Q: What stands out about the patch of target that this binder, a nanobody, has to hold?

A: An acidic glutamate on a helix, next to a greasy stretch of leucines and alanines. The target is an HTH cro/C1-type domain-containing protein. Each structure and each change in binding here is computed, not measured.

Q: These are the two starting chains, each numbered straight through from its first residue.
Target: MTVQQFDSIWDAIEDSPAEAANMKLRSELMIALKAHLSKAELSQSEAARLLGVTQPRISDLMRGKINLFALDALVNMAVAAGLRVELKVTSAG
Starting nanobody: DVQLQASGGGSVQAGGSLRLSCVASQNLLRFSLLGWYRQVPGSQRERVALIIGGATLYAGSVEGRFTISRDNAKNSIYLQMNNLKPEDSAVYYCRALSDDSYWGQGTQVTVSS

This is the structural model for those sequences.
């Protein structure tokens, strides 16, 4: 009991199309958010105040530490920064 | 294309007030950032006030004295400037940001002591 189910779940998650799609969405949101904050010319302290997070959190964002950000956190940050976030889900073609 | 037209600048004595206006050729709800910036000759343009994500941000030097606002029905952005100081003298530019950044032509503010 101790080995099979947990290892199999982890292997499936790491190789799954779902994990890849999630990573892609987080990457796209992070790139857009970084570009927007740069265009707005906000300091890291101003961005932290705007987004309701710590300045080290902004530093992690700007350095692209994607593993530290969940998808919902990135959506919330993007909306707080004034971005419009729209999701498009289509059939595989 | 987006056009921004700034107005309301002028000369005023220290302690006075001015209200700047900026009219956009498109609905303001299309922009993620609306703002006022200023520039003194020989210096970089500096941020004065922003409306972004439902919040407002002000430069420390103007906080408590300046107020940015908008009127969506008139496609207009305003900067109310109170208790003006000689160091507030500059050309003021309005800005609207979407995929691209759009800038007004500027309006001169001159504050004399």
């Amino acid at each position: 009991m101790t080995v099979q189910q947990f290892d199999s779940i982890w292997d499936a998650i790491e190789d799954s199309p779902a994990e890849a799609a999630n990573m892609k969405l987080r990457s796209e949101l992070m790139i857009a958010l970084k570009a927007h904050l740069s265009k707005a010319e906000l300091s890291q302290s101003e961005a932290a105040r705007l987004l309701g997070v710590t300045q080290p959190r902004i530093s992690d964002l700007m350095r692209g530490k994607i593993n530290l950000f969940a998808l919902d956190a990135l959506v919330n940050m993007a909306v707080a920064a004034g971005l419009r976030v729209e999701l498009k889900v289509t059939s595989a073609g | 294309d987006v056009q921004l037209q700034a107005s309301g600048g002028g000369s005023v004595q220290a302690g006075g007030s001015l209200r700047l206006s900026c009219v956009a050729s498109q609905n303001l709800l299309r922009f993620s950032l609306l703002g006022w910036y200023r520039q003194v000759p020989g210096s970089q343009r500096e941020r004065v006030a922003l409306i972004i994500g439902g919040a407002t941000l002000y430069a420390g030097s103007v906080e408590g004295r300046f107020t940015i606002s908008r009127d969506n029905a008139k496609n207009s952005i305003y900067l109310q400037m109170n208790n003006l100081k000689p160091e507030d003298s500059a050309v003021y530019y309005c800005r609207a940001l979407s995929d691209d950044s759009y800038w007004g032509q500027g309006t001169q503010v001159t504050v004399s002591s």
Which contacts does the parent sequence begin with?

A: The distinctive glutamate is the target's Glu46, and the binder's framework Arg47 forms a salt bridge with it while also hydrogen-bonding to the backbone of the target's Glu41. In the binder's CDR1, Leu33 packs on the target's Ala40. In CDR2, Ile52 packs on the target's Leu50. In CDR3, Arg95 hydrogen-bonds to the backbone of the target's Lys39, Leu97 packs on that lysine, and Asp99 reaches it through its own backbone.

Q: The first candidate combines S32K in CDR1, L50V and I52V in CDR2, and R95F in CDR3. How does it fare?

A: It is expected to hurt binding badly, so the parent sequence stays. The binder's Ile52 had packed on the target's Leu50 and Arg95 had held the backbone of Lys39, while Ser32 and Leu50 made only light contact. The model finds no reliable placement for the candidate. One likely factor is that Phe95 has no polar group to replace arginine's hydrogen bond.

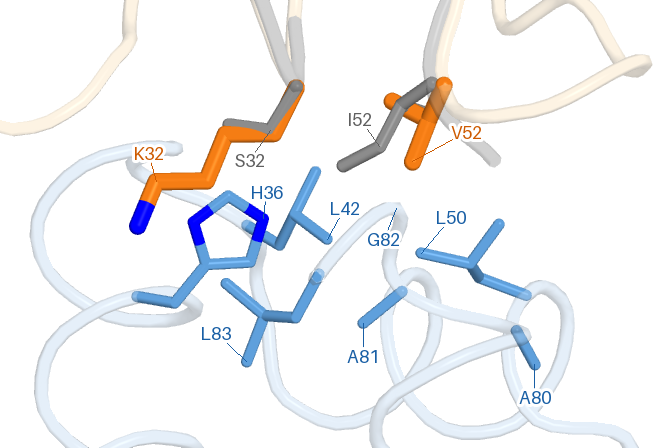
The binder's S32K and I52V laid onto the parent pose, near the target's His36, Leu50 and Ala81, with old side chains gray, new ones orange and target residues blue. Here and below, any dashes link polar atoms that lie close in one sampled model; some don't hold up in repeat predictions, and the text doesn't count them.

Q: On the same parent sequence, what do L29Q in CDR1, I52Y in CDR2, and R95K and L97I in CDR3 do together?

A: This candidate ranks far lower in the predictions and is dropped. Leu29 had only grazed the target's Arg84; the other three positions held Leu50 and Lys39 of the target. No dependable pose remains. Lys95 keeps the positive charge and Ile97 stays greasy, so the old contacts alone don't explain the size of the loss.

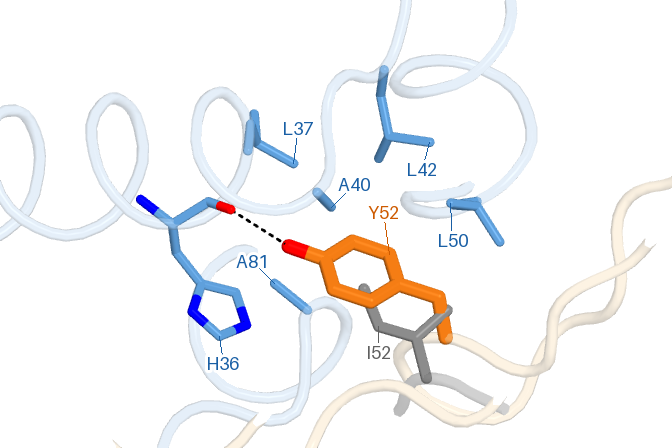
The binder's I52Y beside the target's Leu37, Ala40, Leu42 and Leu50.

Q: Now L33F in CDR1 joins I52Y, G53W and L57W in CDR2. What is the prediction?

A: The swaps are predicted to be severely damaging, and the parent sequence is kept. Leu33 and Ile52 had packed on the target's Ala40 and Leu50. Gly53 lay lightly along Val79 to Gly82, and Leu57 touched Leu42 and Arg49. The modelled complex loses its definite arrangement, perhaps because four large aromatic rings are too bulky for this surface.

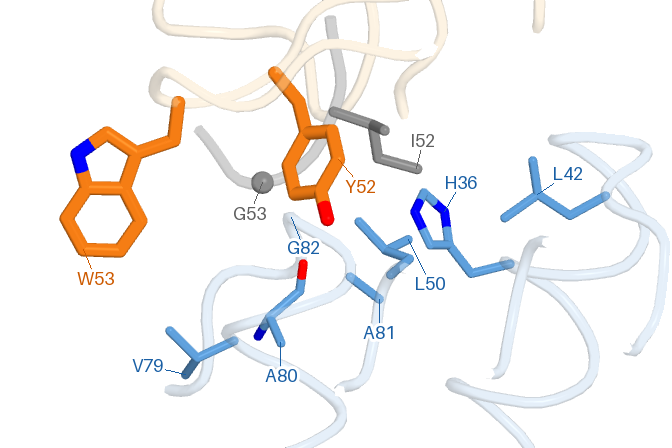
The binder's I52Y and G53W laid onto the parent pose, near the target's Leu50, Val79, Ala80 and Ala81.

Q: What about L33P in CDR1, G53R in CDR2 and D99A in CDR3?

A: The modelled interface deteriorates sharply, so nothing carries forward. Leu33's packing on the target's Ala40 and Asp99's backbone hydrogen bond to Lys39 can no longer be placed with confidence. Arg53 may be too large and charged where glycine lay close to the target's Val79 and Ala80, though the swaps can't be separated.

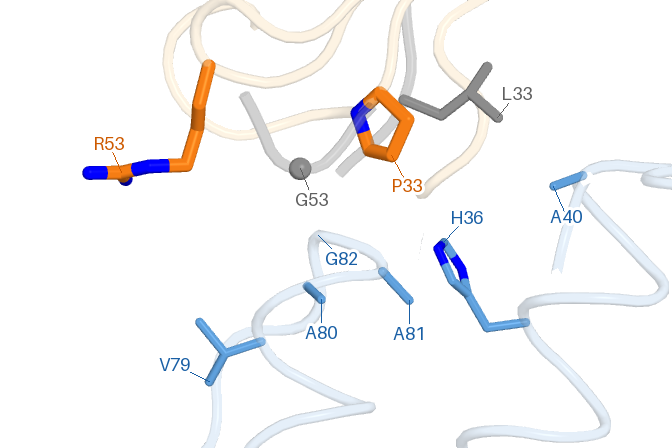
The binder's L33P and G53R laid onto the parent pose, near the target's Ala40, Val79, Ala80 and Ala81.

Q: L33F returns, this time with G53I in CDR2 and R95Y in CDR3. Does that company suit it?

A: No: affinity is expected to fall by a large margin, and the parent sequence is unchanged. Before the swaps, Leu33 covered the target's Ala40, Gly53 skimmed the helix end from Val79 to Gly82, and Arg95 held Lys39's backbone. Afterwards no pose can be trusted. Added bulk at positions 33 and 53 is a plausible cause, but not an isolated one.

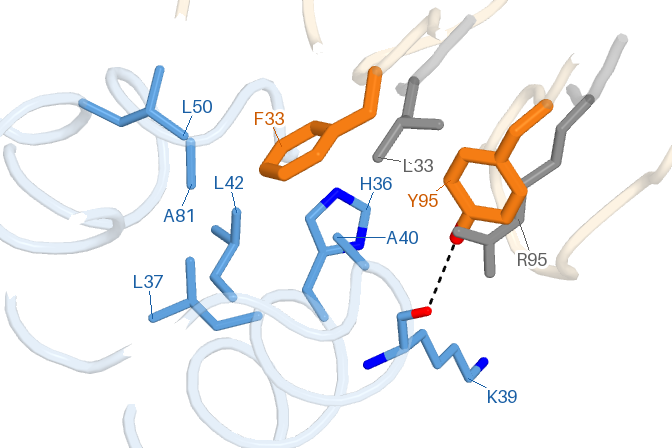
The binder's L33F and R95Y beside the target's Leu37, Lys39, Ala40 and Leu42.

Q: How do L29I and S32T in CDR1, G53S in CDR2 and L97H in CDR3 score as a set?

A: They are predicted to be strongly damaging, and the parent sequence stands. Three of these positions made only light contact, with the target's Arg84, His36 and the Val79 to Gly82 stretch. Leu97 did more, packing on Lys39. The model can't settle the new complex. Histidine is less greasy than leucine, which may weaken that packing, but such modest swaps leave much of the drop unexplained.

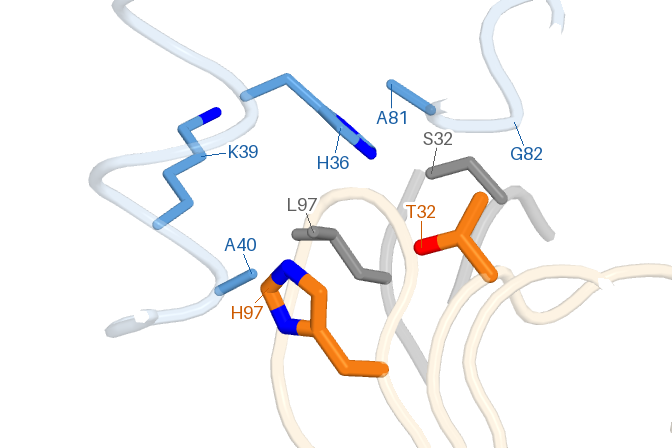
The binder's S32T and L97H beside the target's His36, Lys39, Ala40 and Ala81.

Q: The next candidate has G53N in CDR2 with R95K, L97D and D99S in CDR3. What happens?

A: It ranks much lower by prediction and is set aside. All three CDR3 positions had met the target's Lys39: Arg95 at its backbone, Leu97 by packing, Asp99 through the binder's backbone. None of these contacts can be placed reliably now. Asp97 gives up leucine's greasy surface, a possible cost, even though its charge is opposite to that of the target's lysine.

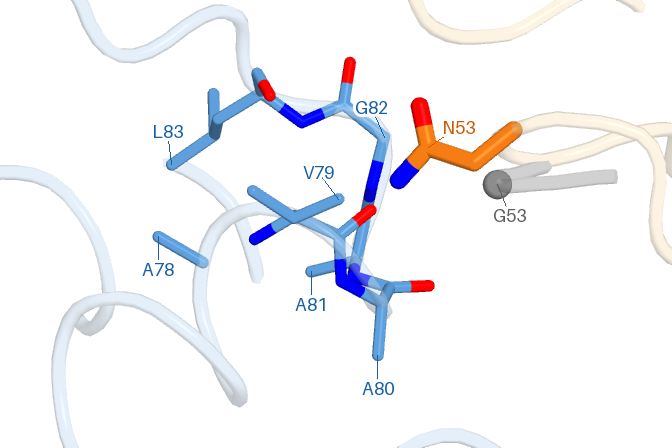
The binder's G53N laid onto the parent pose, near the target's Val79, Ala80, Ala81 and Gly82.

Q: And S32L in CDR1 with I52W and G53S in CDR2?

A: The set is expected to reduce affinity greatly, so the parent sequence is retained. Ser32 and Gly53 had lain lightly against the target around Ala81 and Gly82, with Ile52 packed on Leu50. The prediction offers no firm pose in their place. Leu32 and Trp52 are both larger than what they replace, so crowding is a reasonable guess.

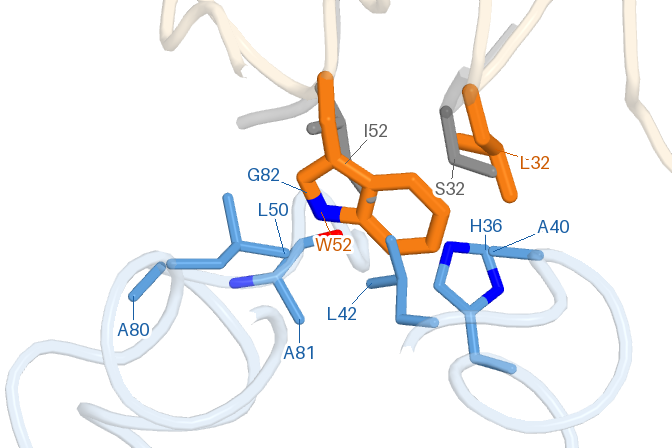
The binder's S32L and I52W beside the target's His36, Leu42, Leu50 and Ala81.

Q: R30N in CDR1 is combined with I52M and A55R in CDR2. What is the effect?

A: The modelled interface improves by a wide margin, and all three swaps enter the parent sequence. Met52 now packs on the target's Leu42, Leu50 and Ala81, where isoleucine packed on Leu50 alone. Arg55 packs on Leu50 and Gly52, which alanine barely reached. Position 30 has no steady contact before or after. Elsewhere, the binder's Ser32 gains a hydrogen bond to the target's His36, and Arg47 and Leu57 pack on Glu46, while Leu33 loses its packing on Ala40. Longer side chains at 52 and 55 probably cover more surface, though the swaps arrived together.

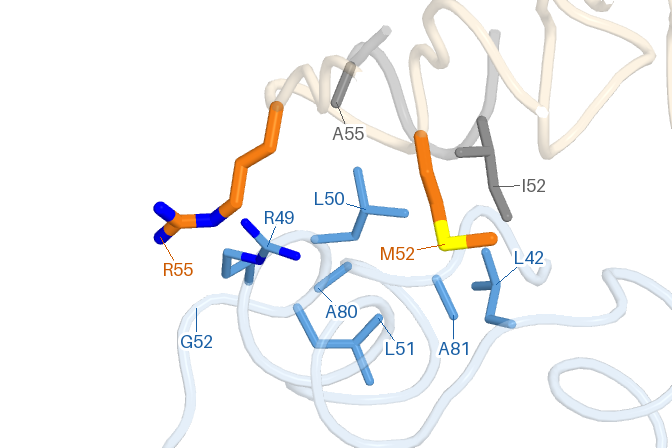
The binder's I52M and A55R beside the target's Leu42, Leu50, Gly52 and Ala81.

Q: From that new parent sequence, what do S32Q in CDR1, R55F and L57H in CDR2, and R95L in CDR3 do?

A: They are predicted to be highly damaging, and the new parent sequence stays. Ser32 had bonded to the target's His36, Arg55 had packed on Leu50 and Gly52, Leu57 on Glu46, Arg49 and Leu50, and Arg95 had hydrogen-bonded to the backbones of Lys39 and Ala40. The model gives no credible pose. Leu95 can't make arginine's side-chain hydrogen bonds, which likely contributes.

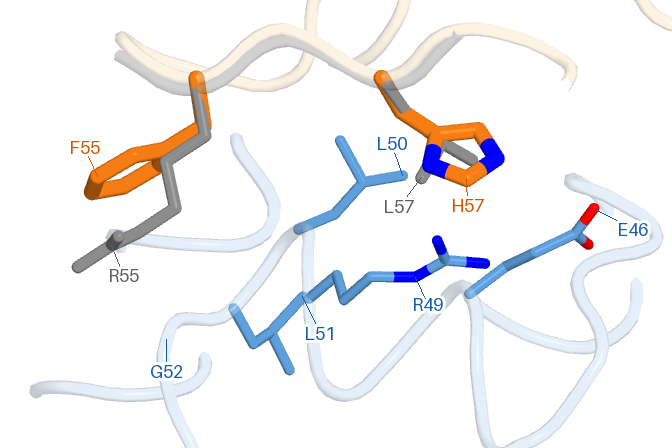
The binder's R55F and L57H laid onto the parent pose, near the target's Glu46, Arg49, Leu50 and Gly52.

Q: L29P in CDR1, L50I and R55G in CDR2, and D99Q in CDR3 come next. Where do they land?

A: This candidate ranks lower in the predictions, a plain loss rather than a collapse, and isn't kept. Gly55 barely touches the target's Leu50, where arginine packed on it and on Gly52, presumably because glycine has no side chain to offer. Ile50 keeps its predecessor's light contacts, and Gln99 keeps the backbone hydrogen bond to Lys39. Pro29 loses a faint touch on Arg84. The binder's Leu33 regains Ala40, but Arg47 loses its packing on Glu46, Leu57 its packing on Arg49, and Arg95 its bond to Ala40's backbone.

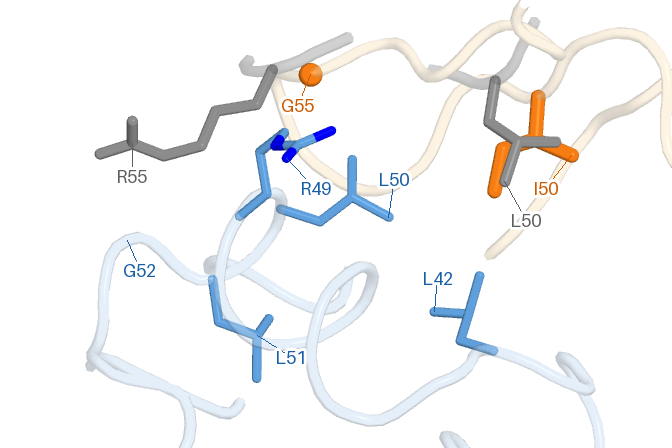
The binder's L50I and R55G beside the target's Leu42, Arg49, Leu50 and Gly52.

Q: What if S32V in CDR1 is joined by L57E in CDR2 and by R95Y and L97K in CDR3?

A: Affinity is expected to drop heavily, and the parent sequence holds, although this time many contacts can be seen. Glu57 gains a salt bridge with the target's Arg49, and Lys97 gains one with Glu41 plus a hydrogen bond to Lys39's backbone. Val32 packs on His36, Lys39 and Ala40, replacing serine's hydrogen bond to His36. Tyr95, however, has no steady contact where arginine held Lys39 and Ala40, and the binder's Arg47 loses Glu41's backbone. The new charge pairs apparently don't make up for those losses.

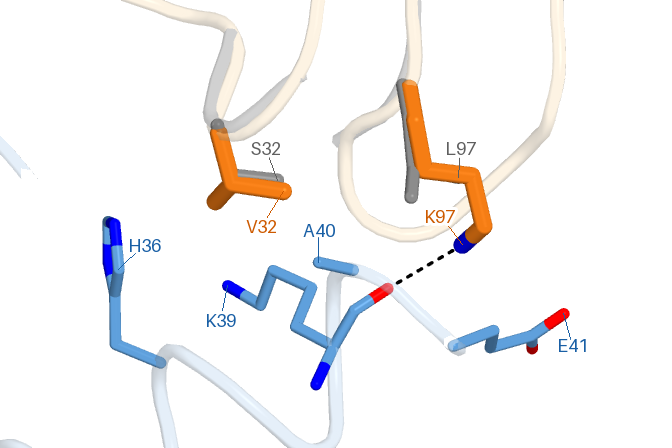
The binder's S32V and L97K, with the old binder laid onto the new pose, near the target's His36, Lys39, Ala40 and Glu41.

Q: How do M52I, R55G and L57E in CDR2 fare with D99P in CDR3?

A: The modelled interface deteriorates severely, so the parent sequence remains. Met52 had packed on the target's Leu42, Leu50 and Ala81, Arg55 on Leu50 and Gly52, and Leu57 on Glu46, Arg49 and Leu50; Asp99 had bonded to Lys39 through its backbone. No trustworthy arrangement replaces them. Gly55 again removes a whole side chain, a likely part of the cost.

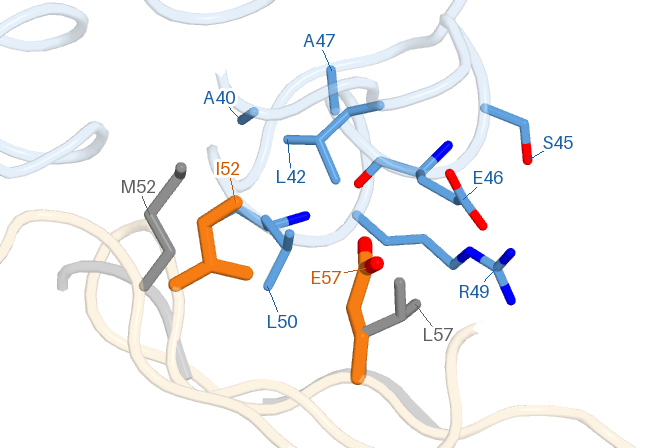
The binder's M52I and L57E laid onto the parent pose, near the target's Leu42, Glu46, Arg49 and Leu50.

Q: And S32F in CDR1, T56Y and L57Q in CDR2, and D99V in CDR3?

A: The set is expected to hurt greatly and goes no further. Ser32 had hydrogen-bonded to the target's His36 and packed on Gly82, Leu57 had packed around Glu46 and Leu50, and Thr56 had only brushed Leu50. The new pose is too uncertain to read. Phe32 is much bulkier than serine and can't make its hydrogen bond, which may matter here.

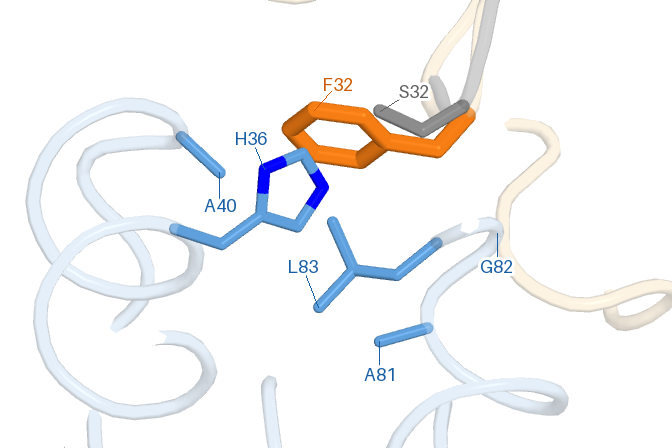
The binder's S32F laid onto the parent pose, near the target's His36, Ala40, Ala81 and Gly82.

Q: L29D, S32G and L33T in CDR1 are paired with S101T in CDR3. What is predicted?

A: They are predicted to be advantageous, a plain gain, and all four join the parent sequence. Asp29 forms a backbone hydrogen bond to the target's Arg84, which leucine barely touched. Gly32 gives up serine's hydrogen bond to His36, but Thr33 now makes one, as a polar side chain can and leucine can't. Position 101 has no steady contact either way. The binder's Asn30 also bonds to Arg84, Leu50 packs on the target's Leu50, and Met52 adds Leu37. Some contacts by Arg47, Arg55 and Arg95 are lost, and no single swap can claim the gain.

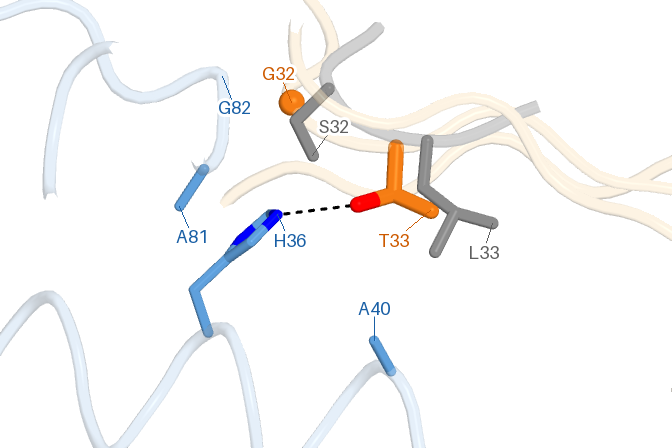
The binder's S32G and L33T beside the target's His36, Ala40, Ala81 and Gly82.

Q: On this updated parent sequence, what do D29I in CDR1, G53N and T56H in CDR2, and L97R in CDR3 bring?

A: The candidate ranks far lower by prediction, and the parent sequence is untouched. Asp29 had its backbone bond to the target's Arg84, Leu97 packed on His36, Lys39 and Ala40, and Gly53 and Thr56 made light contacts. None can be placed confidently now. Arg97 brings a positive charge near the target's positive Lys39, so repulsion is one possible reason.

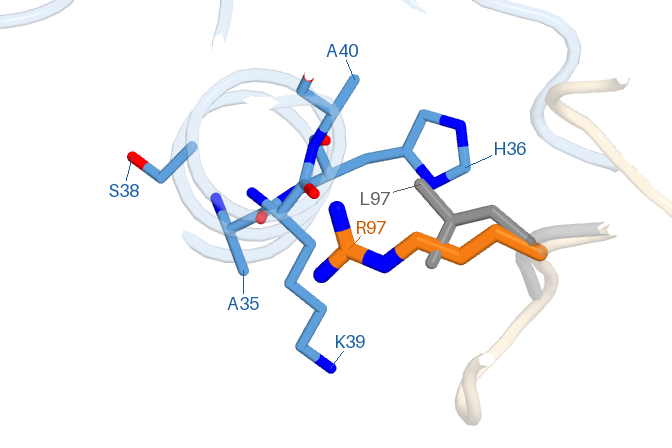
The binder's L97R laid onto the parent pose, near the target's His36, Ser38, Lys39 and Ala40.

Q: What about L50F and R55Y in CDR2 with D99P in CDR3?

A: Affinity is expected to be much reduced, and the swaps are rejected. Phe50 packs on the target's Leu42 as well as Leu50, and Pro99 keeps the backbone hydrogen bond to Lys39. Tyr55 still packs on Leu50 but loses arginine's hydrogen bond to Arg49's backbone. Elsewhere the binder's Tyr37 gains a bond to Glu41, while Asn30 loses Arg84 and Met52 loses Leu50. Those losses may outweigh the gains, but the contacts only partly account for so large a drop.

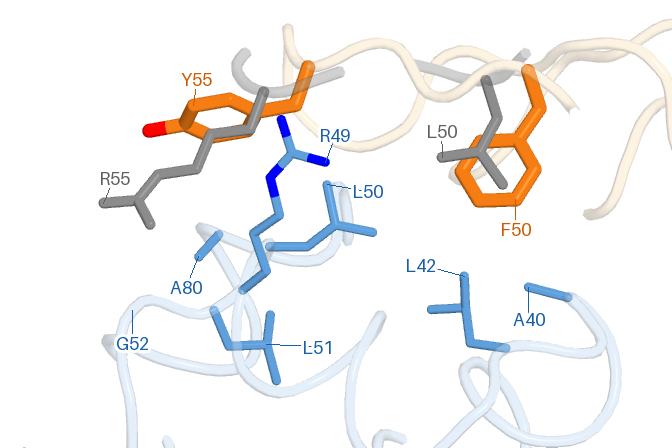
The binder's L50F and R55Y beside the target's Leu42, Arg49, Leu50 and Gly52.

Q: Which sequence is the overall best?

A: It is the parent sequence carrying R30N, I52M and A55R, then L29D, S32G, L33T and S101T. It is predicted to bind far better than the start, with moderate confidence in its interface.
Final nanobody: DVQLQASGGGSVQAGGSLRLSCVASQNLDNFGTLGWYRQVPGSQRERVALIMGGRTLYAGSVEGRFTISRDNAKNSIYLQMNNLKPEDSAVYYCRALSDDTYWGQGTQVTVSS

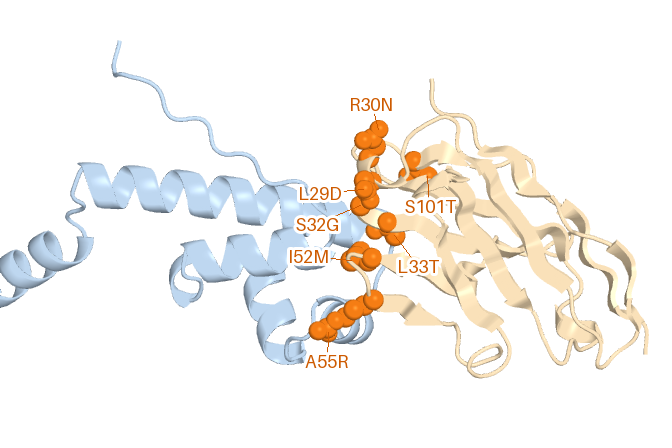
The whole final complex, target pale blue and binder pale orange, with side chains that differ from the start as orange spheres.

Q: So what does this target want from a binder?

A: The predictions favor a greasy center with polar contacts around it. At the center, position 52 does best with a long, flexible, greasy methionine over the target's Leu37, Leu42, Leu50 and Ala81; candidates with valine, tyrosine or tryptophan there, or a return to isoleucine, all rank lower. Leucine is favored at 50, 57 and 97, where every candidate with a replacement loses.

Around that center, arginine is favored at 55 and 95, where it can hydrogen-bond to the target's backbone. Arg47, never varied, pairs with the target's Glu46. In CDR1, Asp29 and Asn30 meet the target's Arg84, and Thr33 meets His36. Small residues are favored at 32 and 53: glycine is in the best design at both, and all bulkier choices tried at 53 sit in losing candidates.

The predictions advise against large aromatics in CDR2, loss of Arg95, and charge in place of Leu97. Asp99 is also best left alone, though glutamine and proline keep its backbone contact, so the reason is unclear. Because swaps were always tested in groups, these are leanings for single positions, not proof.